Mutational analysis of an antibody Fv designed against a PBP-family phospholipid-binding protein

Target, a PBP-family phospholipid-binding protein from Actinomycetes (possibly one domain of it): MRDPYAGIDGGAELSVTSEDFSDGGKLPLESTAEFVGNGGKDVSPQLSWSEVPEGTKSIYLHVFDPDAPTPAGWWHWSVINLPSDLRSLERGASTALPDGAITLRHDGGGHGYLGSAPPEGHGPHRYFFTVHALDTVLDLDENATATMAAFCTRGHVLARGYTVGTWEN

Starting Fv: VH: QVQLVESGPGRVKPSQTLSLTCTVSGDSISLEGVVWNWIRQPAGKELEWIGRIFPNDKTDYNPSLKSRVTISVDRSKNEFSLTLNSVTAADTAVYFCGRFFYYPRNFYWGQGTLVTVSS VL: AIQMTQSPSTLSASVGDRVTITCRASQDIKNDLAWYQQKPGKAPKLLIYDAKYLQSGVPTRFSGSGSGTEFTLTISSLQPDDFASYYCQQKEDGYTFGRGTKVEIK

Predicted structure:
């Protein structure tokens, strides 16, 4: 799968970068899963993005692995209702998000940033760190699924962009 | 249903080695996403984490105990073990093994076994 | 090693009371804090993970708050089943438990 966003309206293009990895490059070790025991710490990487369109009311961020061995991939992190004037998140921000932001349930059943843990021998997985500028604030709570949040953005996305990190175990 | 059962001698003499085994049934000890733990609780005192072993066999020990502790896995028997060297009366406690799963989050503890260190 | 200071050590309360237990870490542990309930002769039961999220099957009268070095467990309306000992636990660097808070019938 080359582009999991093909056919999904993204509005204008946002530029998304990280100080911790280059686009298409390996994630830092600390951004991988702690439970693997290889030194991962479930630390969200630093992210920056370009200016958002006028009319942006909130920022929606997610981390999605389309290469996971499920028909629907694997959601590692989903954050809604970030402030519209926010342009970056520091390394480890998943544990200290701005007021008003809501972290949703990830596919591991918890909340927060779930570090990369591709199955051993499966080859490299792509992790899409995707930022959206929305013309609305989403009316969801922390029990919403990542899929529900993505669906609720339909018709509201003014801009979208991503950067891709990779990891192999 | 997953069950964890601690086994070993109920009494160990001072300066000897305490050895305990946690037998896992209803699930594989090789399951990804699970970290295997030993925790103890002296009578009337707080829980003390002893250490853990990861799926890749790496270990992480409580600094106060690490010079005396070894945790290992025997996958053929579906067991993991605790060895604590040079015990004293201060090592008398109830010892629990734990299956700490993060996908989904499920922390499962054994029933506990009392180990008394006495002459 | 990270030290966890828990207060009070003992708390007397009646059914229906609001109960508050606090835990202080010796250094910043972000949100890497869990709360456990333990009844005599039983293994601990996880109540709250990552400072504020309820474990599956835990009643909504339990809630957690805090980050960094200060954390609070609240029972909004104490029930008979809630008379137990409560422990905080950090997982930022290994695991360290608080000394516990025993919640007793007044």
């Amino acid at each position: 799968m080359r582009d999991p966003y093909a056919g999904i309206d993204g509005g204008a293009e946002l530029s998304v970068t990280s100080e911790d990895f280059s686009d298409g490059g390996k994630l830092p070790l600390e951004s991988t899963a702690e439970f693997v025991g290889n030194g991962g710490k479930d630390v969200s990487p630093q992210l920056s993005w370009s200016e958002v369109p006028e009319g942006t009311k909130s920022i929606y961020l997610h981390v999605f692995d389309p290469d996971a061995p499920t028909p629907a991939g694997w959601w590692h992190w989903s954050v809604i209702n970030l402030p519209s004037d926010l342009r970056s998140l520091e390394r480890g921000a998943s544990t200290a998000l701005p007021d008003g932001a809501i972290t949703l349930r990830h596919d591991g059943g918890g909340h927060g940033y779930l570090g990369s843990a591709p199955p051993e021998g499966h080859g490299p997985h792509r992790y899409f760190f995707t930022v959206h500028a929305l013309d609305t604030v989403l009316d969801l709570d922390e029990n919403a699924t990542a899929t529900m949040a993505a669906f609720c953005t339909r018709g509201h996305v003014l801009a979208r962009g991503y950067t891709v990190g990779t990891w192999e175990n | 249903q997953v069950q964890l059962v601690e086994s070993g001698p109920g009494r160990v003499k001072p300066s000897q080695t305490l050895s305990l085994t946690c037998t896992v049934s209803g699930d594989s000890i090789s399951l990804e996403g699970v970290v295997w733990n030993w925790i103890r609780q002296p009578a009337g005192k707080e829980l003390e984490w002893i250490g853990r072993i990861f799926p890749n066999d790496k270990t992480d020990y409580n600094p106060s105990l690490k010079s005396r502790v070894t945790i290992s896995v025997d996958r053929s028997k579906n067991e993991f073990s605790l060895t604590l060297n040079s015990v004293t009366a201060a090592d008398t406690a109830v010892y629990f093994c734990g299956r700490f799963f993060y996908y989904p989050r499920n922390f499962y503890w054994g029933q506990g076994t009392l180990v008394t260190v006495s002459s | 090693a990270i030290q966890m200071t828990q207060s009070p050590s003992t708390l007397s309360a009646s059914v229906g009371d609001r109960v508050t237990i606090t835990c202080r870490a010796s250094q910043d542990i972000k949100n890497d804090l869990a709360w456990y309930q333990q009844k005599p002769g039983k293994a601990p039961k996880l109540l709250i993970y990552d400072a504020k999220y309820l474990q599956s099957g835990v009643p909504t009268r339990f809630s957690g708050s805090g980050s960094g070095t200060e954390f609070t467990l609240t029972i909004s309306s104490l029930q008979p089943d809630d008379f137990a000992s409560y422990y905080c636990q950090q997982k930022e660097d290994g695991y360290t438990f608080g000394r516990g808070t025993k919640v007793e019938i007044k």

All structures and binding outcomes here are computational predictions, not experimental measurements. Numbering is sequential along each chain, and binder residues carry the prefix VH or VL.

The site combines short helical stretches with loops. In the starting model, VH V35, F54, Y102 and Y103 surround target F35, VH R52 forms a salt bridge with target E34, and VH N56 hydrogen-bonds to the backbone of target V36. VL K30 and N31 rest against target T95, VL Y49 against target G110, and VL Y53 against target H111 and E142. Each variant derives from, and is compared with, the best design so far, termed the incumbent.

(1) The variant with VL D32→Y is a stronger predicted hit than the starting design and becomes the incumbent. The CDR-L1 aspartate has no stable target contact, whereas tyrosine lies against target T95. The ring probably adds buried surface to the patch begun by VL K30 and N31.

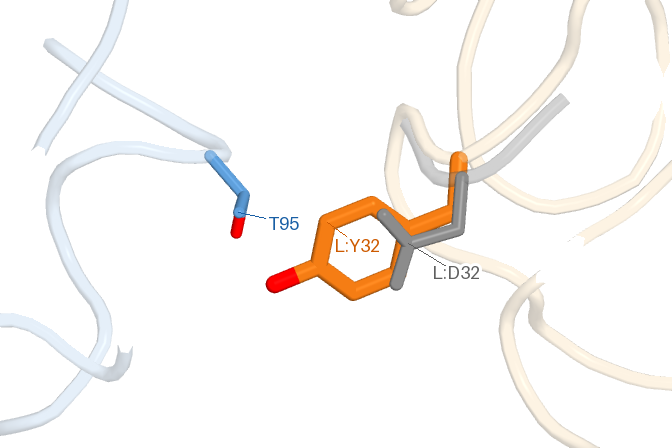
VL D32→Y beside target T95, with the old side chain in gray, the new one in orange and the target in blue. The close-ups each come from a single predicted structure, whose polar contacts are dashed; the description keeps to bonds found in a majority of the models.

(2) After VH E32→R, predicted affinity holds, and the incumbent is retained. The CDR-H1 glutamate only grazes target P119. Arginine brushes target F35, V36, A117 to E120 and N169, but its longer reach yields no firm interaction.

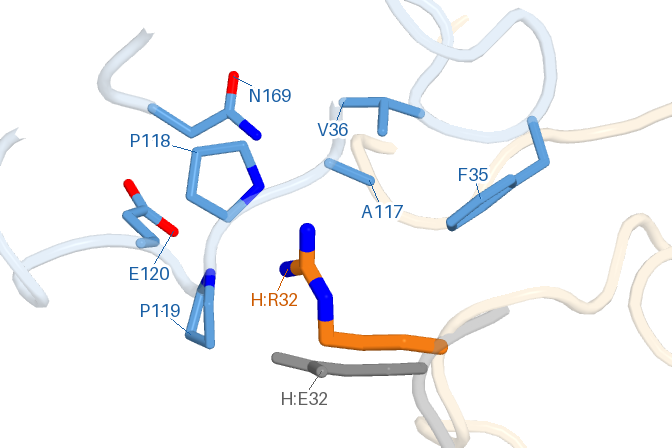
VH E32→R with target F35, V36, A117 to E120 and N169.

(3) With VH R52→A applied, binding is predicted to be greatly reduced, and the mutation is discarded. The CDR-H2 arginine pairs with the carboxylate of target E34, while alanine makes no lasting contact. Loss of this salt bridge is the likely cause.

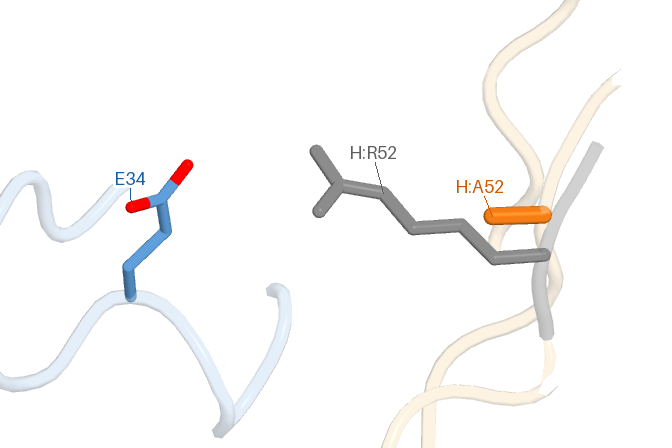
VH R52→A with target E34.

(4) With VH G33→E and VH Y102→M in place, the binder is predicted to outperform the incumbent, and both are carried forward. Glutamate packs against target F35, which glycine scarcely reached. Methionine keeps the contact with target F35 and adds W74, as suits a flexible nonpolar chain among aromatic rings. Meanwhile, VH Y103 shifts from target F35 and L114 to G110, which VL Y49 releases, and VH E32 and R105 approach the like-charged target E120 and R105, respectively. Better enclosure of target F35 may explain the gain, but neither mutation can be credited alone.

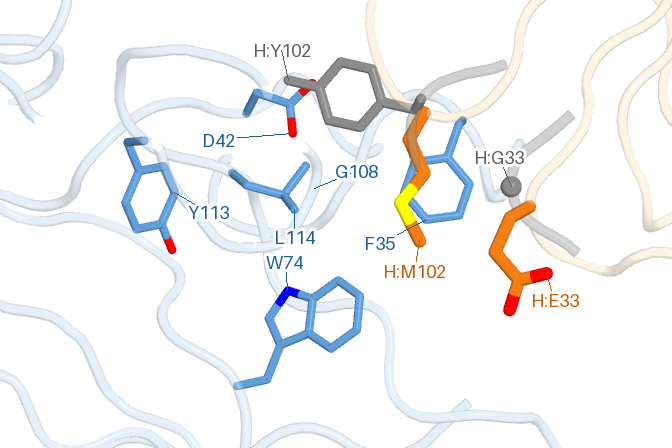
VH G33→E and VH Y102→M with target F35, D42, W74, G108, Y113 and L114.

(5) The variant with VH N56→Q and VH Y103→M is a comparable predicted hit to the incumbent and is not adopted. Asparagine packs against target G37 and hydrogen-bonds to its backbone, whereas glutamine only skims target V36, N38 and E120. Methionine exchanges the tyrosine's contact with target G110 for H106. The mutations may each be neutral or may offset one another.

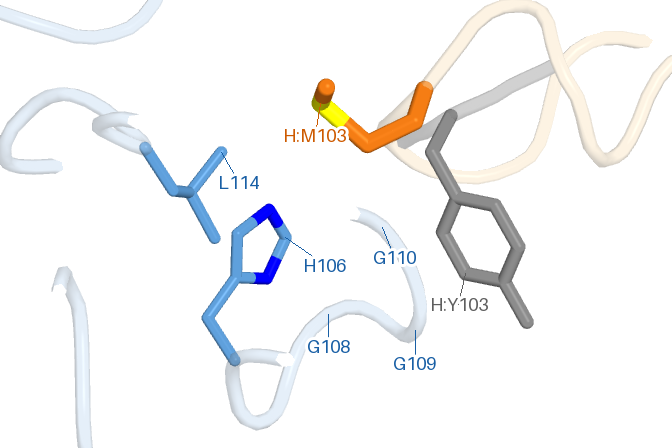
VH Y103→M with target H106, G108 to G110 and L114.

(6) As a result of VH V35→T, predicted affinity decreases sharply, and the incumbent stands. Both side chains lie against target F35, so the contacts do not explain the result. Threonine resembles valine in shape, but burying its hydroxyl beside a phenyl ring may be costly.

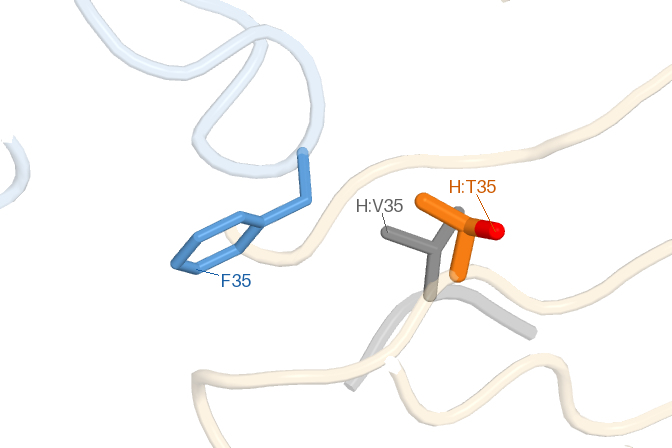
VH V35→T with target F35.

(7) With VH Y103→A applied, binding is predicted to be enhanced, giving a new incumbent. Tyrosine rests on target G110, while alanine makes only glancing contact with target H106 and G108 to G110. The adjacent VH M102 gains packing against target G108. Removing the ring plausibly lets CDR-H3 settle against this glycine-rich loop.

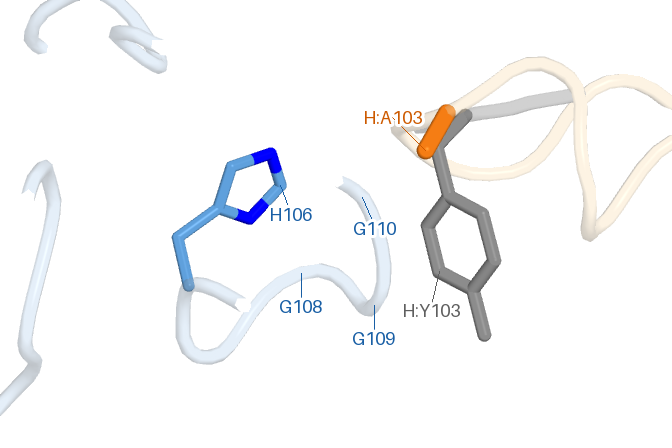
VH Y103→A with target H106 and G108 to G110.

(8) With VL Y53→L in place, the binder is predicted to underperform the incumbent by a wide margin, and tyrosine is kept. The CDR-L2 tyrosine spans target H111 and E142, but leucine reaches only H111. Hydrogen bonds from VL Y49 to target R105 and from VH E32 to the target E120 backbone also disappear. The broad ring may therefore help set the orientation of the whole Fv.

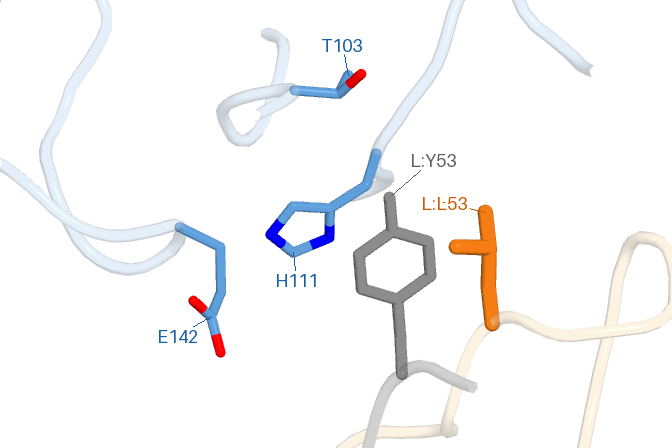
VL Y53→L with target T103, H111 and E142.

(9) The variant with VH E32→R, now in the current background, is a comparable predicted hit to the incumbent, which is retained. Glutamate here hydrogen-bonds to the backbone of target E120 but lies near its negative charge. Arginine touches that residue only lightly. The lost bond and the relieved repulsion may roughly cancel.

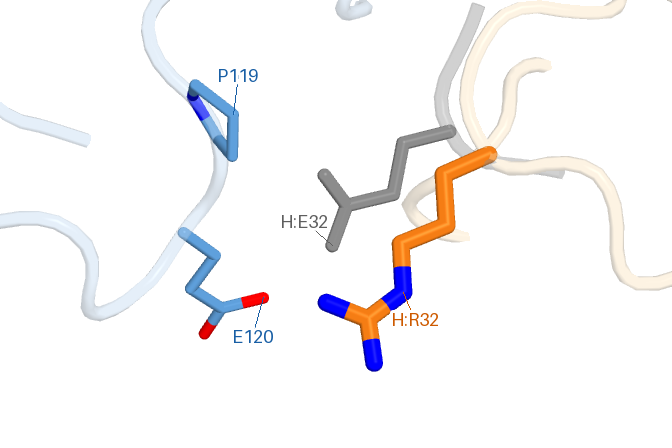
VH E32→R with target P119 and E120.

(10) As a result of VH E33→I and VH F54→E, predicted affinity decreases steeply, and both are rejected. In the incumbent, VH E33 meets target F35 and VH F54 covers target F35, V36 and G37. The variant cannot be placed reliably on the target, so its contacts are unknown. A carboxylate on this nonpolar patch, near target E34, is plausibly unfavorable, although the two mutations are not separated.

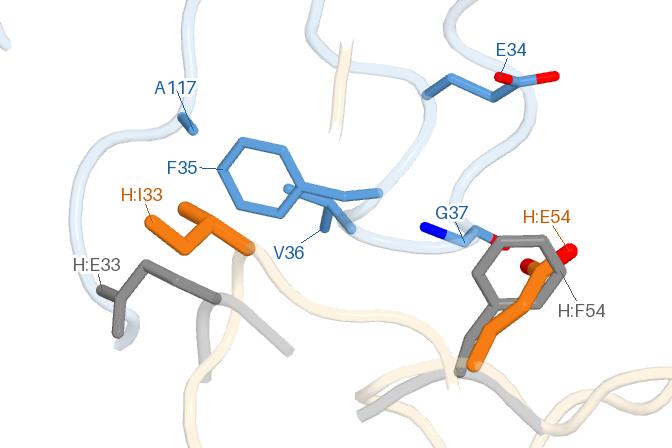
VH E33→I and VH F54→E, superposed on the incumbent's pose, with target E34 to G37 and A117.

(11) With VH N106→R applied, binding is expected to be strongly reduced, and the incumbent is unchanged. Asparagine hydrogen-bonds to the backbone of target G108. Arginine bonds instead to that of G109 and brings a positive charge near target R105. Elsewhere, VH R105 leaves that same charge, and VH E32 and N56 lose hydrogen bonds to target E120 and N38, respectively. Added length and the new repulsion probably disturb the fit.

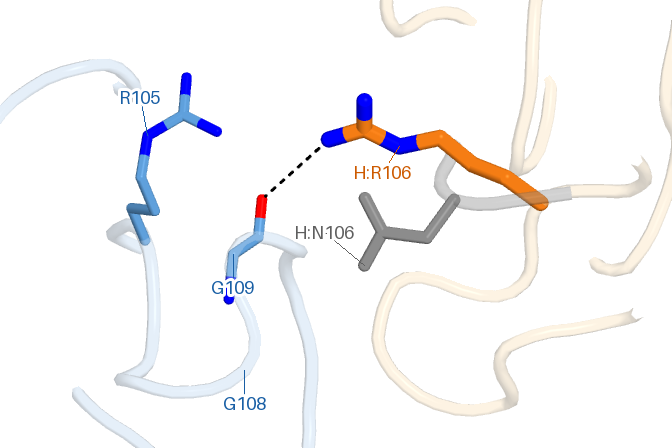
VH N106→R with target R105, G108 and G109.

(12) With VH R105→Q and VL Y49→L in place, the binder is predicted to fall far short of the incumbent, and neither is kept. Glutamine removes the like-charge approach to target R105, but trades the arginine's packing and hydrogen bond at target G109 for a main-chain bond with G108. Leucine forfeits the framework tyrosine's hydrogen bonds to target R105 and H111. VH M102 moves from target G108 to L114, and VH N106 loses its bond to target G108. These losses apparently outweigh any electrostatic relief, though each mutation's share is unresolved.

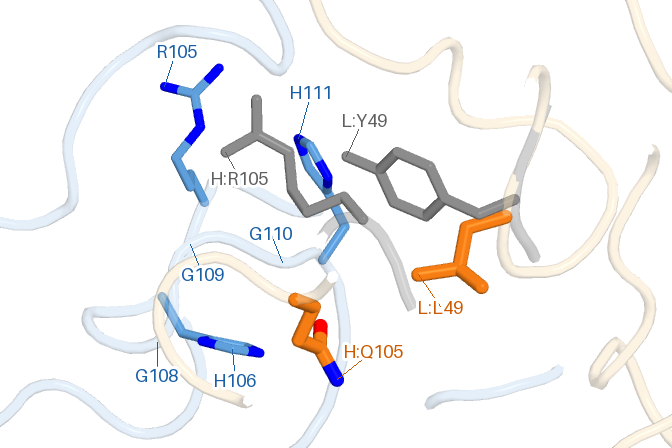
VH R105→Q and VL Y49→L with target R105, H106 and G108 to H111.

(13) The variant with VH F54→Y is a comparable predicted hit to the incumbent, so phenylalanine stays. Either ring covers target F35, V36 and G37, suggesting that the aromatic face provides the contact and the hydroxyl is merely tolerated.

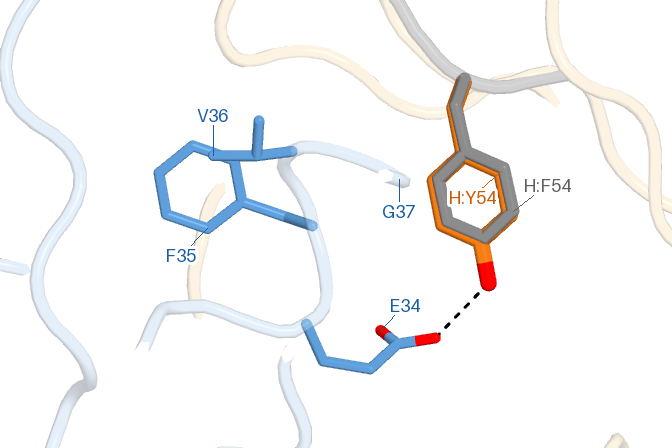
VH F54→Y with target E34 to G37.

(14) As a result of VH N106→Y and VL N31→I, computed affinity decreases, and the pair is dropped. Tyrosine gives up the hydrogen bond to the target G108 backbone and finds no stable partner. Isoleucine rests on target T95, as asparagine did. The contacts point toward the VH mutation without isolating it.

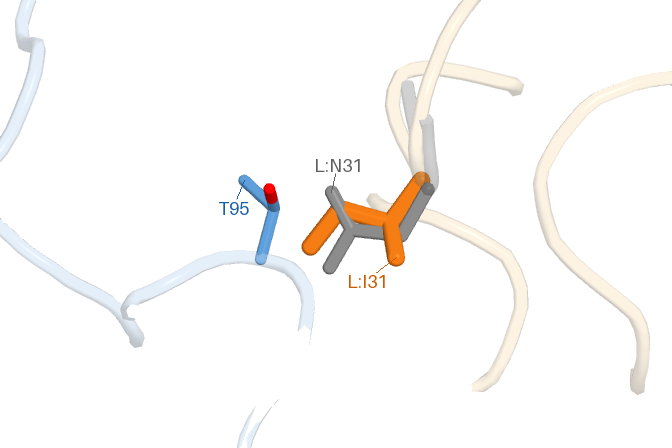
VL N31→I with target T95.

(15) With VH N106→Q applied, binding is predicted to be reduced, and asparagine is retained. Glutamine preserves the amide yet loses the bond to target G108 and forms no steady replacement. Hydrogen bonds from VH E32, VH R105 and VL Y49 to target E120, G109 and R105, respectively, also lapse. Together with variants 11 and 14, this suggests that the position depends on asparagine's particular reach.

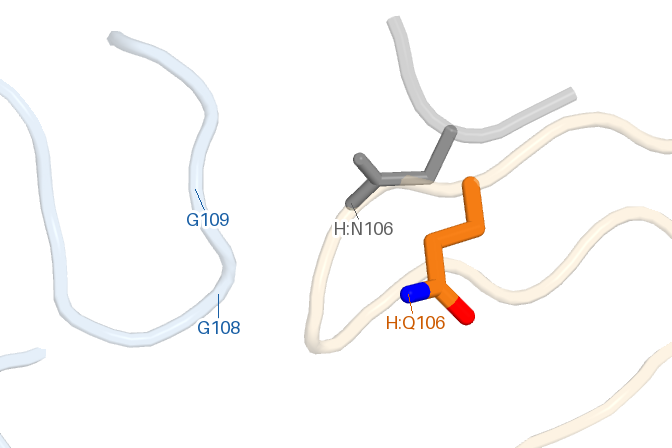
VH N106→Q with target G108 and G109.

(16) With VH F54→I and VH A103→V in place, the binder is predicted to underperform the incumbent severely, and both are discarded. Isoleucine keeps target G37 but loses F35 and V36. Valine packs against target F35, W74, G108 and L114, whereas alanine only brushed the glycine-rich loop. VL Y49 regains target G110, but VH E32 and N56 lose their bonds to the backbones of target E120 and G37. The missing ring, renewed bulk at VH 103, or both may be responsible.

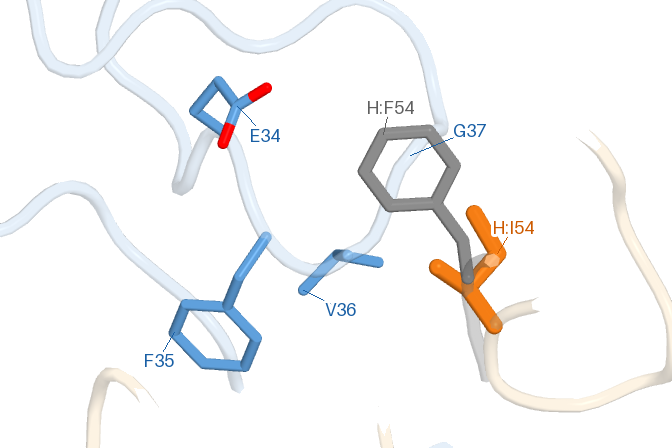
VH F54→I with target E34 to G37.

The best design is variant 7, which carries VH G33→E, VH Y102→M, VH Y103→A and VL D32→Y. It is predicted to bind far better than the starting Fv, and its interface is modelled with confidence.

Final Fv: VH: QVQLVESGPGRVKPSQTLSLTCTVSGDSISLEEVVWNWIRQPAGKELEWIGRIFPNDKTDYNPSLKSRVTISVDRSKNEFSLTLNSVTAADTAVYFCGRFFMAPRNFYWGQGTLVTVSS VL: AIQMTQSPSTLSASVGDRVTITCRASQDIKNYLAWYQQKPGKAPKLLIYDAKYLQSGVPTRFSGSGSGTEFTLTISSLQPDDFASYYCQQKEDGYTFGRGTKVEIK

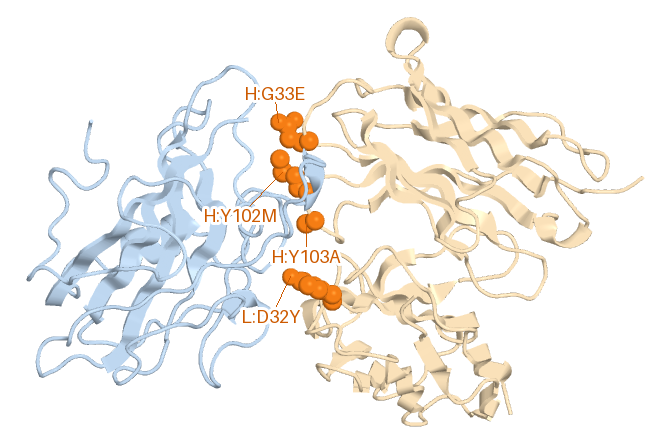
The final complex, with the target in pale blue, the binder in pale orange and side chains that differ from the start as orange spheres.

The predictions favor a largely nonpolar enclosure of target F35, with valine at VH 35, an aromatic ring at VH 54 and the jointly introduced VH E33 and M102, flanked by VH R52 paired with target E34. Along the target loop from R105 to H111, they favor a small residue at VH 103, asparagine at VH 106 and, tested only together, the hydrogen-bonding VH R105 and VL Y49. Tyrosine suits VL 32 against target T95 and VL 53 against target H111 and E142, while VH 32 accepts either charge. The models argue against breaking the salt bridge, placing a hydroxyl at VH 35, lengthening VH 106, or giving up the ring at VL 53 or, on the evidence of paired mutations, at VH 54.